Designing a Minibinder Against Glutathione-Specific Gamma-Glutamylcyclotransferase

A helical glutamate stands out at this site on glutathione-specific gamma-glutamylcyclotransferase from Roseobacteraceae: the starting minibinder surrounds it with both arginines and nonpolar side chains. The binder, 65 residues long, meets the target with two helices and a C-terminal loop.

Target sequence: MWVFGYGSLIWNPGFNYQERSVATLDDHHRSFCILSTSARGTPQQTGLGLALTKLPGAQCQGVAFHVSPQDQAPTLAYLREREAGVYLETIIDVSLTDGRIVPAVTFVADTGHTDFVGGLSQEEQAARISKASGQLGSNSDYLFSTVESLSAFGIKDVPMSKLAQHVRALVRKQNLP

Starting binder: MRRRKTPLDRFFERIVRFRRRVRRYARKNPGSERAYRLSGRRERAFSLYLYLKTGNPNALSFFGP

Co-folded model of the target and the binder:
């Protein structure tokens, strides 16, 4: 069984795996399109979380992890608890860097969920992320850590990097006396 | 071959049950301060579980698959 991570699963999978590869998922993109009302925001000042949504012609780079047959059941139980809420467990083909195409379990945004926020501009995302903070810390620190970790794995995401630059500027402005 | 449950396995099971309670409470009491605190308690409990499981001190960064 393969598991495809596009956010925190990349640097913190939390399950046993036999091998991993950078992988590409077609017709999907990574964006901040999930409301956060506890971890990275509050009900009064909502933050945003990362998700994967369908977008014809787009590509998303992440990491695919190969899980042994004996670890499959406990890995799925763990992932279902970790990704509970706004995500749908889905099996989709991903392309590995060595040319293999493998079916992988991943978690796509439930666009019908009340916490799904489609259609936000990068400016609207930046404004929310720059202001929100929750019980696990600021929304901006989450974004910055995500971009840094993607870069450490050799994964490029130009829109995400531009969003981080915009949020960094807003946070600096907010901290001026 | 059935593996014996560890203390970490038992902690995971408690987190699963607790999340179900928090979700049920939040549905009945949307936007309440108690629902917010319970959600945060679940998030911190899962972060601690990940830290104990992986030894990774940055386990609090589990948001988004």
């Amino acid at each position: 069984m393969w598991v495809f991570g596009y956010g925190s699963l990349i640097w913190n999978p939390g399950f046993n795996y036999q091998e991993r590869s950078v992988a590409t998922l077609d017709d999907h993109h990574r964006s901040f399109c999930i409301l956060s009302t506890s971890a990275r925001g509050t009900p009064q000042q909502t933050g945003l979380g990362l998700a994967l949504t369908k977008l014809p012609g787009a590509q998303c780079q992440g990491v695919a992890f190969h899980v042994s047959p004996q670890d499959q059941a406990p890995t799925l139980a763990y992932l279902r608890e970790r990704e509970a809420g706004v995500y749908l467990e889905t099996i989709i083909d991903v392309s590995l860097t060595d040319g293999r195409i493998v079916p992988a379990v991943t978690f796509v945004a439930d666009t019908g969920h009340t916490d799904f926020v489609g259609g936000l501009s990068q400016e609207e995302q930046a404004a929310r992320i720059s202001k929100a903070s929750g019980q696990l810390g600021s929304n901006s620190d989450y974004l910055f850590s995500t971009v840094e970790s993607l870069s450490a794995f050799g994964i490029k995401d130009v829109p995400m990097s531009k969003l981080a630059q915009h949020v960094r500027a807003l946070v600096r402005k907010q901290n001026l006396p | 071959m059935r593996r014996r449950k560890t203390p970490l396995d038992r902690f995971f099971e408690r987190i699963v049950r607790f999340r179900r309670r928090v979700r049920r409470y939040a549905r009945k009491n949307p936007g309440s301060e108690r629902a917010y605190r319970l959600s945060g308690r679940r998030e911190r409990a899962f972060s601690l579980y990940l830290y104990l499981k992986t030894g990774n001190p940055n386990a609090l960064s589990f948001f988004g698959p």

All structures and effects on binding described here are computed, and none has been tested by experiment.

1. The first variant has tyrosine in place of Gly40 and valine in place of Gly64. Gly40, in the binder's second helix, grazes target Ser38 and Gln135, while Gly64, in its terminal loop, hydrogen-bonds through its backbone to target Ser8. Predicted affinity is far lower, and no reliable binding arrangement emerges. Glycine fits tight spaces and permits unusual backbone angles, so either position may be intolerant of a bulky replacement.

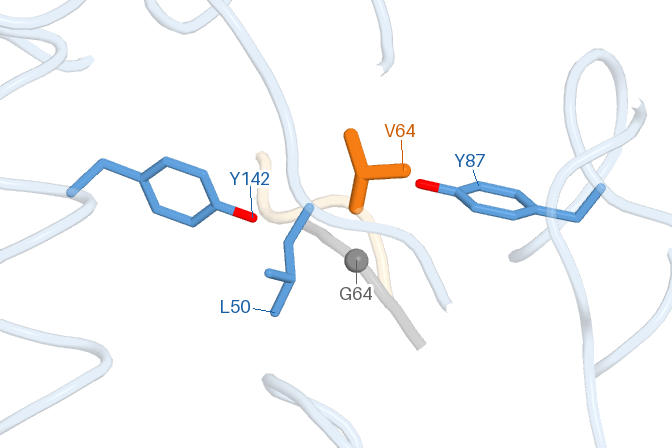
Valine in place of Gly64 near target Leu50, Tyr87 and Tyr142, with the old residue gray, the new one orange and the target's residues blue. Each close-up shows one of several predicted models, with close polar atoms joined by dashes; a bond that most other predictions lack is treated as absent in the text.

2. Alanine in place of Glu43 comes with aspartate in place of Ser47, both in the second helix. Glu43 rests against target Ala39 and Leu136, and Ser47 just reaches that leucine. The variant is far inferior by the score and cannot be placed on the target with confidence. Shortening residue 43 may remove useful packing, and aspartate may put charge too near the leucine.

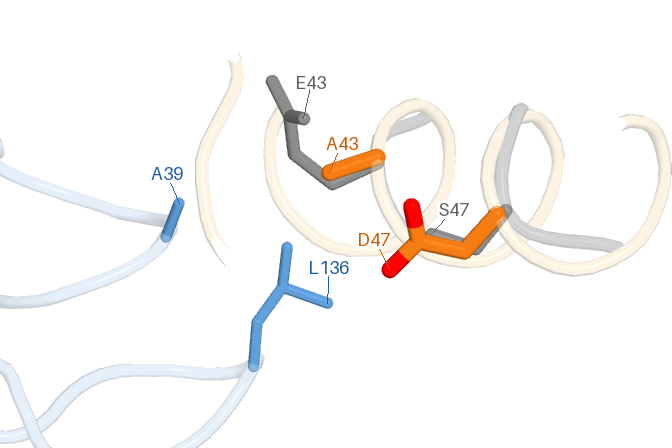
Alanine in place of Glu43 and aspartate in place of Ser47, with target Ala39 and Leu136.

3. This variant puts tyrosine in place of Arg19 and proline in place of Arg44. From the first helix, Arg19 forms a salt bridge with target Glu81 and touches Ala84; from the second, Arg44 hydrogen-bonds to target Gln135. Predicted affinity is much lower, with the binder's position uncertain. Either the loss of a charge pair or proline's disruption of a helix could be responsible.

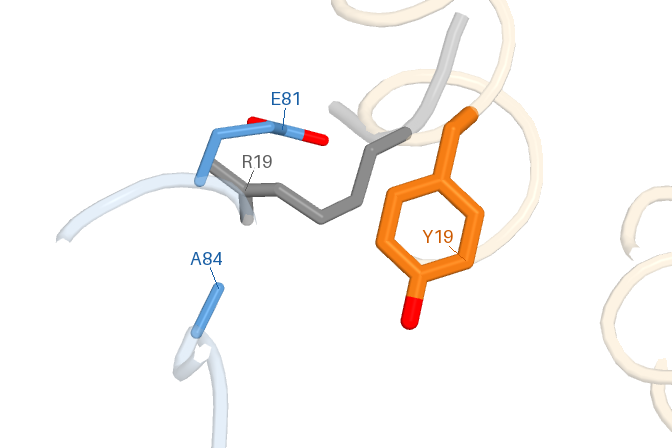
Tyrosine in place of Arg19, overlaid on the earlier pose beside target Glu81 and Ala84.

4. Next come phenylalanine in place of Tyr36 and asparagine in place of Phe46, both in the second helix. Tyr36 lies against target Thr37, Ser38, Thr42, Pro43 and Gln135, while Phe46 covers target Tyr78, Glu81 and Arg82. By the score, the pair is far inferior. No dependable complex is predicted, so the cost of losing a hydroxyl cannot be separated from that of losing an aromatic ring.

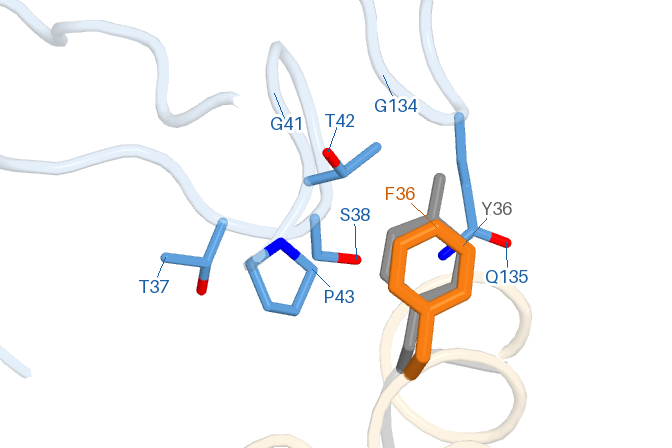
Phenylalanine in place of Tyr36, overlaid on the earlier pose near target Ser38, Thr42, Pro43 and Gln135.

5. Methionine in place of Glu43 is paired with tyrosine in place of Phe63. Glu43 touches target Ala39 and Leu136, and Phe63, in the terminal loop, meets target Arg40 and Tyr142. Predicted affinity is higher, and both substitutions carry forward. Met43 keeps the old contacts and adds target Ser38 and Gln135. Tyr63 hydrogen-bonds to target Ser36 and extends its packing to Ala39 and Gly49, while binder Ser39 gains a hydrogen bond to target Ser38. Methionine plausibly suits its nonpolar neighbors better than a charged glutamate does, although the gain belongs to the pair.

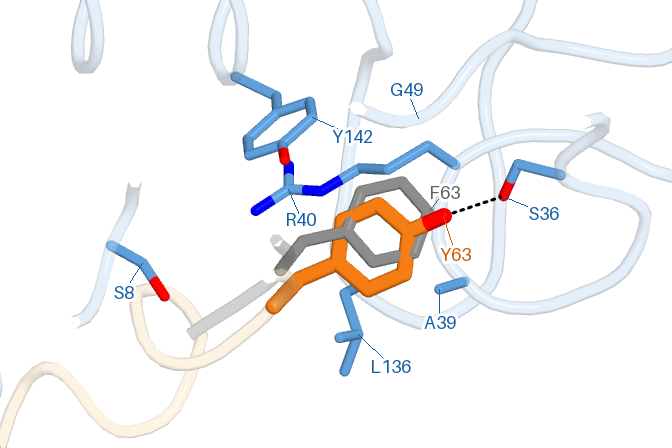
Tyrosine in place of Phe63, among target Ser36, Ala39, Arg40, Gly49 and Tyr142.

6. The sole substitution is asparagine in place of Tyr36, which spans target Ser38, Thr42, Pro43 and Gln135. Against the best design so far, predicted affinity is far lower. Asn36 reaches only target Pro43, and the hydrogen bond from binder Ser39 disappears. A large ring seems necessary to bridge these target loops.

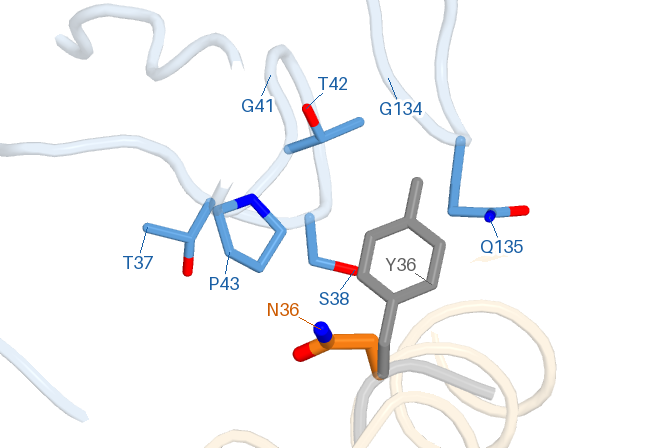
Asparagine in place of Tyr36, with target Ser38, Thr42, Pro43 and Gln135.

7. Here the binder takes methionine in place of Arg3 and alanine in place of Ser47. Arg3, in the N-terminal loop, has no lasting target contact, and Ser47 only brushes target Leu136. The variant is superior by the score and becomes the best design so far. Neither new residue steadily touches the target, though binder Asn56 gains a hydrogen bond to target Asn12. Alanine may stabilize the second helix, but the local contacts do not explain the gain.

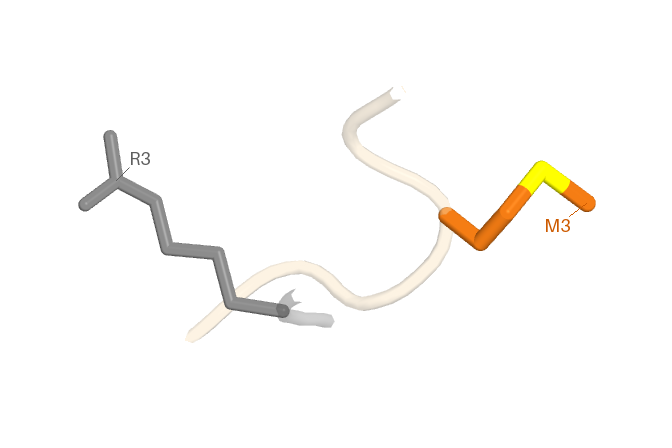
Methionine in place of Arg3, with the old binder overlaid on the new pose and no target residue close enough to draw.

8. Two side chains grow, with phenylalanine in place of Met43 and tryptophan in place of Phe46. Met43 contacts target Ser38, Ala39 and Leu136, and Phe46 contacts target Tyr78, Glu81 and Arg82. The result is a much lower predicted affinity. Both new rings keep those partners, but binder Phe12 loses target Ala77, binder Ile15 loses target Glu81, and binder Asn56 loses its hydrogen bond. Despite some contacts gained elsewhere, the added bulk may push the first helix out of position.

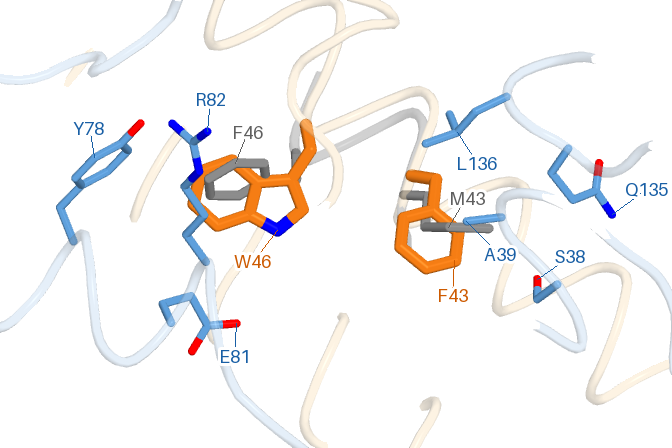
Phenylalanine in place of Met43 and tryptophan in place of Phe46, with target Ala39, Tyr78, Glu81, Arg82 and Leu136.

9. Methionine in place of Arg19 accompanies phenylalanine in place of Tyr36. The arginine pairs with target Glu81, and the tyrosine sits among target Ser38, Thr42, Pro43 and Gln135. This variant is far inferior by the score, without a trustworthy bound structure. Methionine cannot form the salt bridge, which is one likely cost. Phe36 also appears in variant 4, but neither case isolates its effect.

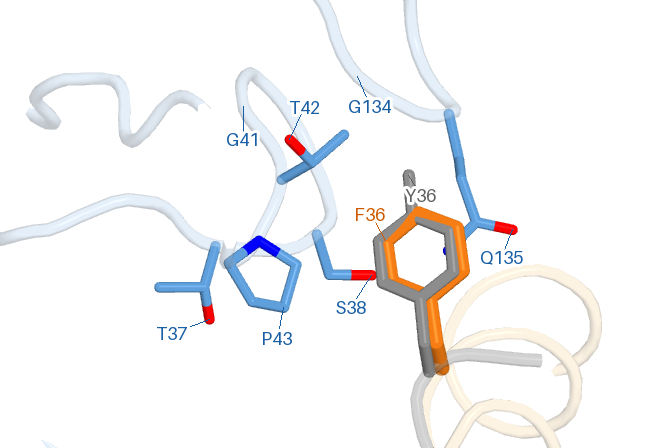
Phenylalanine in place of Tyr36, beside target Ser38, Thr42, Pro43 and Gln135.

10. Lysine in place of Arg42 alters a second-helix residue that forms a salt bridge with target Glu81. Predicted affinity is higher, so the substitution is kept. Lys42 itself makes no steady contact. Instead, binder Arg23 takes up a salt bridge with Glu81 and binder Arg19 hydrogen-bonds to that glutamate's backbone, while a few other contacts come and go. Withdrawing one arginine may let those of the first helix engage the glutamate more favorably.

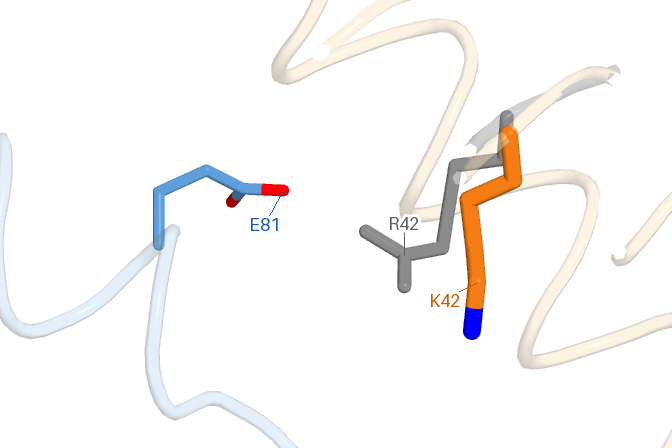
Lysine in place of Arg42, with target Glu81.

11. Phenylalanine in place of Tyr63 restores the starting residue. The tyrosine hydrogen-bonds to target Ser36 and nestles against target Ala39, Arg40, Gly49 and Tyr142. Predicted affinity is essentially unchanged, and Tyr63 stays. Of those partners, Phe63 retains only Ala39 and Tyr142. The hydroxyl therefore appears dispensable, which hints that Met43 contributes more to variant 5.

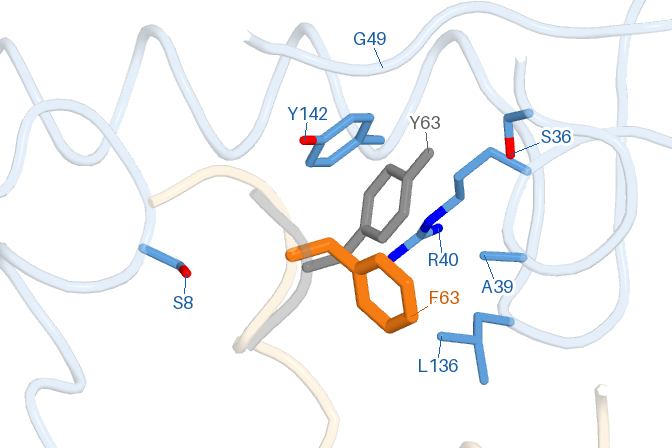
Phenylalanine in place of Tyr63, among target Ser36, Ala39, Arg40 and Tyr142.

12. Now the binder has lysine in place of Arg19, which engages target Glu81 by salt bridge, hydrogen bond and packing. By the score, this is far inferior to the best design so far. Lys19 keeps the polar interactions but loses the packing, and binder Arg23 and Phe46 lose their contacts with Glu81. Positive charge alone seems insufficient: arginine's broad, flat end may help organize the whole cluster.

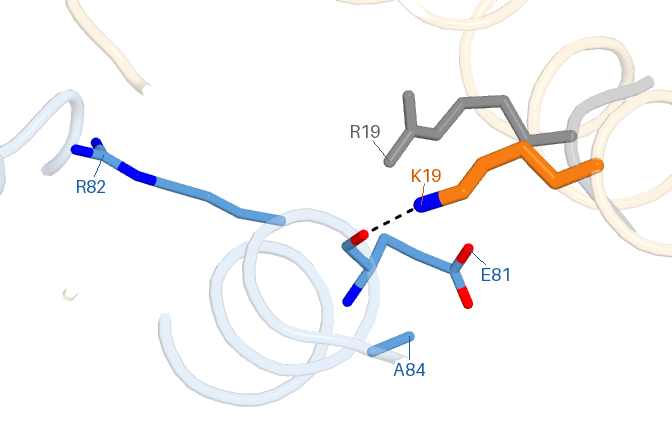
Lysine in place of Arg19, near target Glu81, Arg82 and Ala84.

13. The terminal loop receives tyrosine in place of Asn56 and phenylalanine in place of Tyr63. The old residues hydrogen-bond to target Asn12 and Ser36, respectively. Predicted affinity is far lower. Tyr56 leans on Asn12 without the hydrogen bond, while Phe63 keeps its packing but loses Ser36. Since Phe63 alone is about neutral, replacing the small, polar Asn56 is the likelier cause.

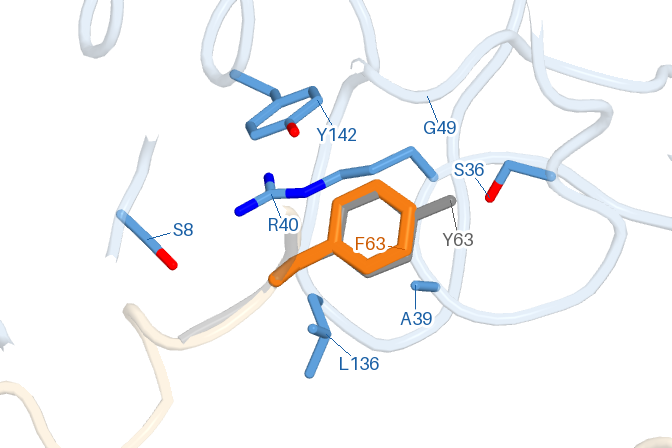
Phenylalanine in place of Tyr63, with target Ser8, Ser36, Arg40 and Tyr142.

14. Phenylalanine in place of Tyr63, the partner of target Ser36, now comes with isoleucine in place of Pro65. This terminal proline fits against target Tyr6, Glu83, Tyr87 and Phe107 and makes backbone hydrogen bonds with target Gly7 and Leu9. The variant is inferior by the score. Ile65 has no stable contact, Phe63 touches only target Leu136, and the loop's hydrogen bonds to target Asn12 vanish. Proline's compact, rigid ring probably anchors the tail.

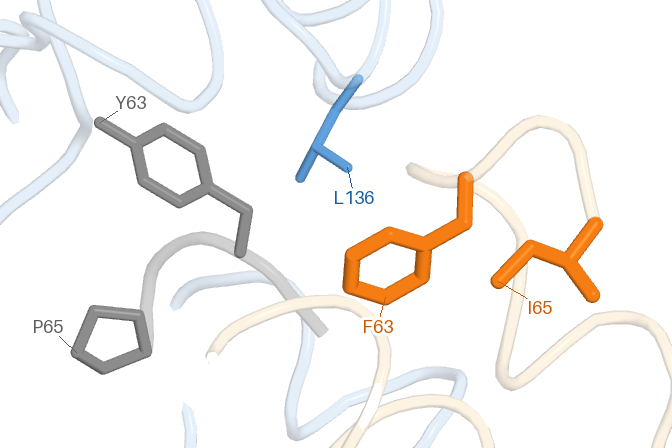
Isoleucine in place of Pro65 and phenylalanine in place of Tyr63, with target Leu136 and the old binder overlaid on the new pose.

15. Asparagine in place of Arg23 is combined with isoleucine in place of Phe46. Both old residues meet target Glu81, the arginine by a salt bridge and the phenylalanine by packing that extends to target Tyr78 and Arg82. Predicted affinity is much lower, and the binding geometry is unresolved. The lost charge, the lost ring or both may be responsible.

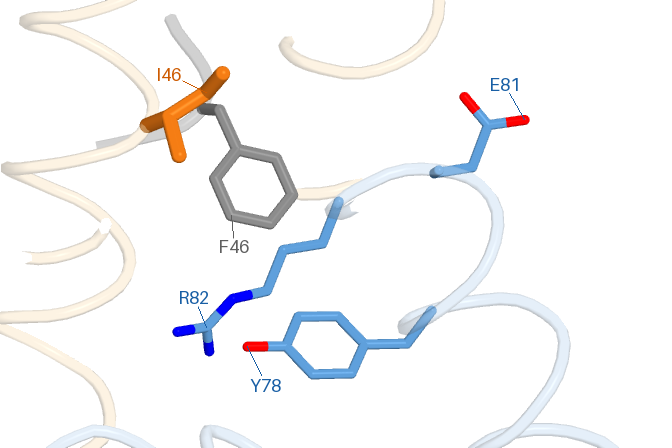
Isoleucine in place of Phe46, beside target Tyr78, Glu81 and Arg82.

16. The second helix takes aspartate in place of Gly40 and tyrosine in place of Lys53. Gly40 skims target Ser38 and Gln135, and Lys53 hydrogen-bonds to the backbone of target Gly14. The variant is far inferior by the score and has no convincing placement. As in variant 1, position 40 may lack room for a side chain, but the accompanying substitution leaves that uncertain.

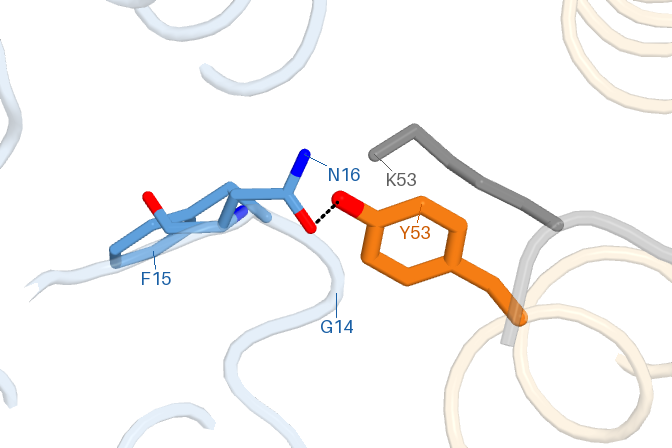
Tyrosine in place of Lys53, near target Gly14, Phe15 and Asn16.

The overall best design is variant 10, whose predicted affinity is far higher than that of the start and whose interface is modeled with confidence. It carries Met3, Lys42, Met43, Ala47 and Tyr63.

Final binder: MRMRKTPLDRFFERIVRFRRRVRRYARKNPGSERAYRLSGRKMRAFALYLYLKTGNPNALSFYGP

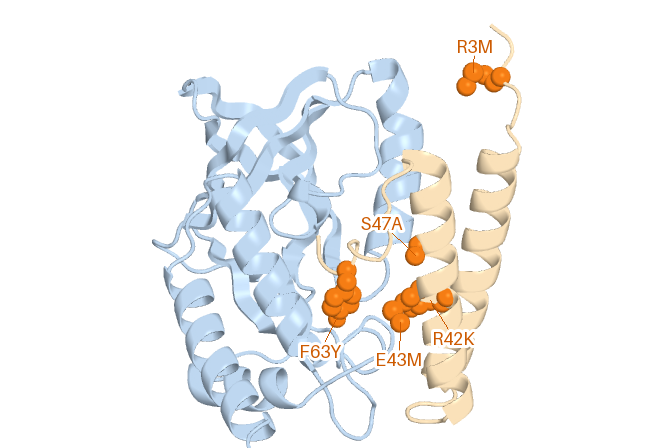
The final complex, with the target pale blue, the binder pale orange and the side chains that differ from the start as orange spheres.

The predictions favor a binder that surrounds target Glu81 with arginines at positions 19 and 23, supported by nonpolar packing from binder Phe12, Val16 and Phe46. Lysine is a poor substitute at 19 but is preferred to arginine at 42. Against the target loops bearing Ser38 and Leu136, they favor tyrosine at binder position 36 and, probably, a flexible nonpolar side chain at 43. In the binder's tail, they favor a hydrogen-bonding asparagine at 56, either tyrosine or phenylalanine at 63, and proline at 65.

The clearest substitutions to avoid are asparagine at 36 and lysine at 19, each tested alone. Paired substitutions argue more tentatively against replacing binder Gly40 or Gly64, enlarging 43 and 46 together, removing the ring at 46, or placing proline at 44 or aspartate at 47.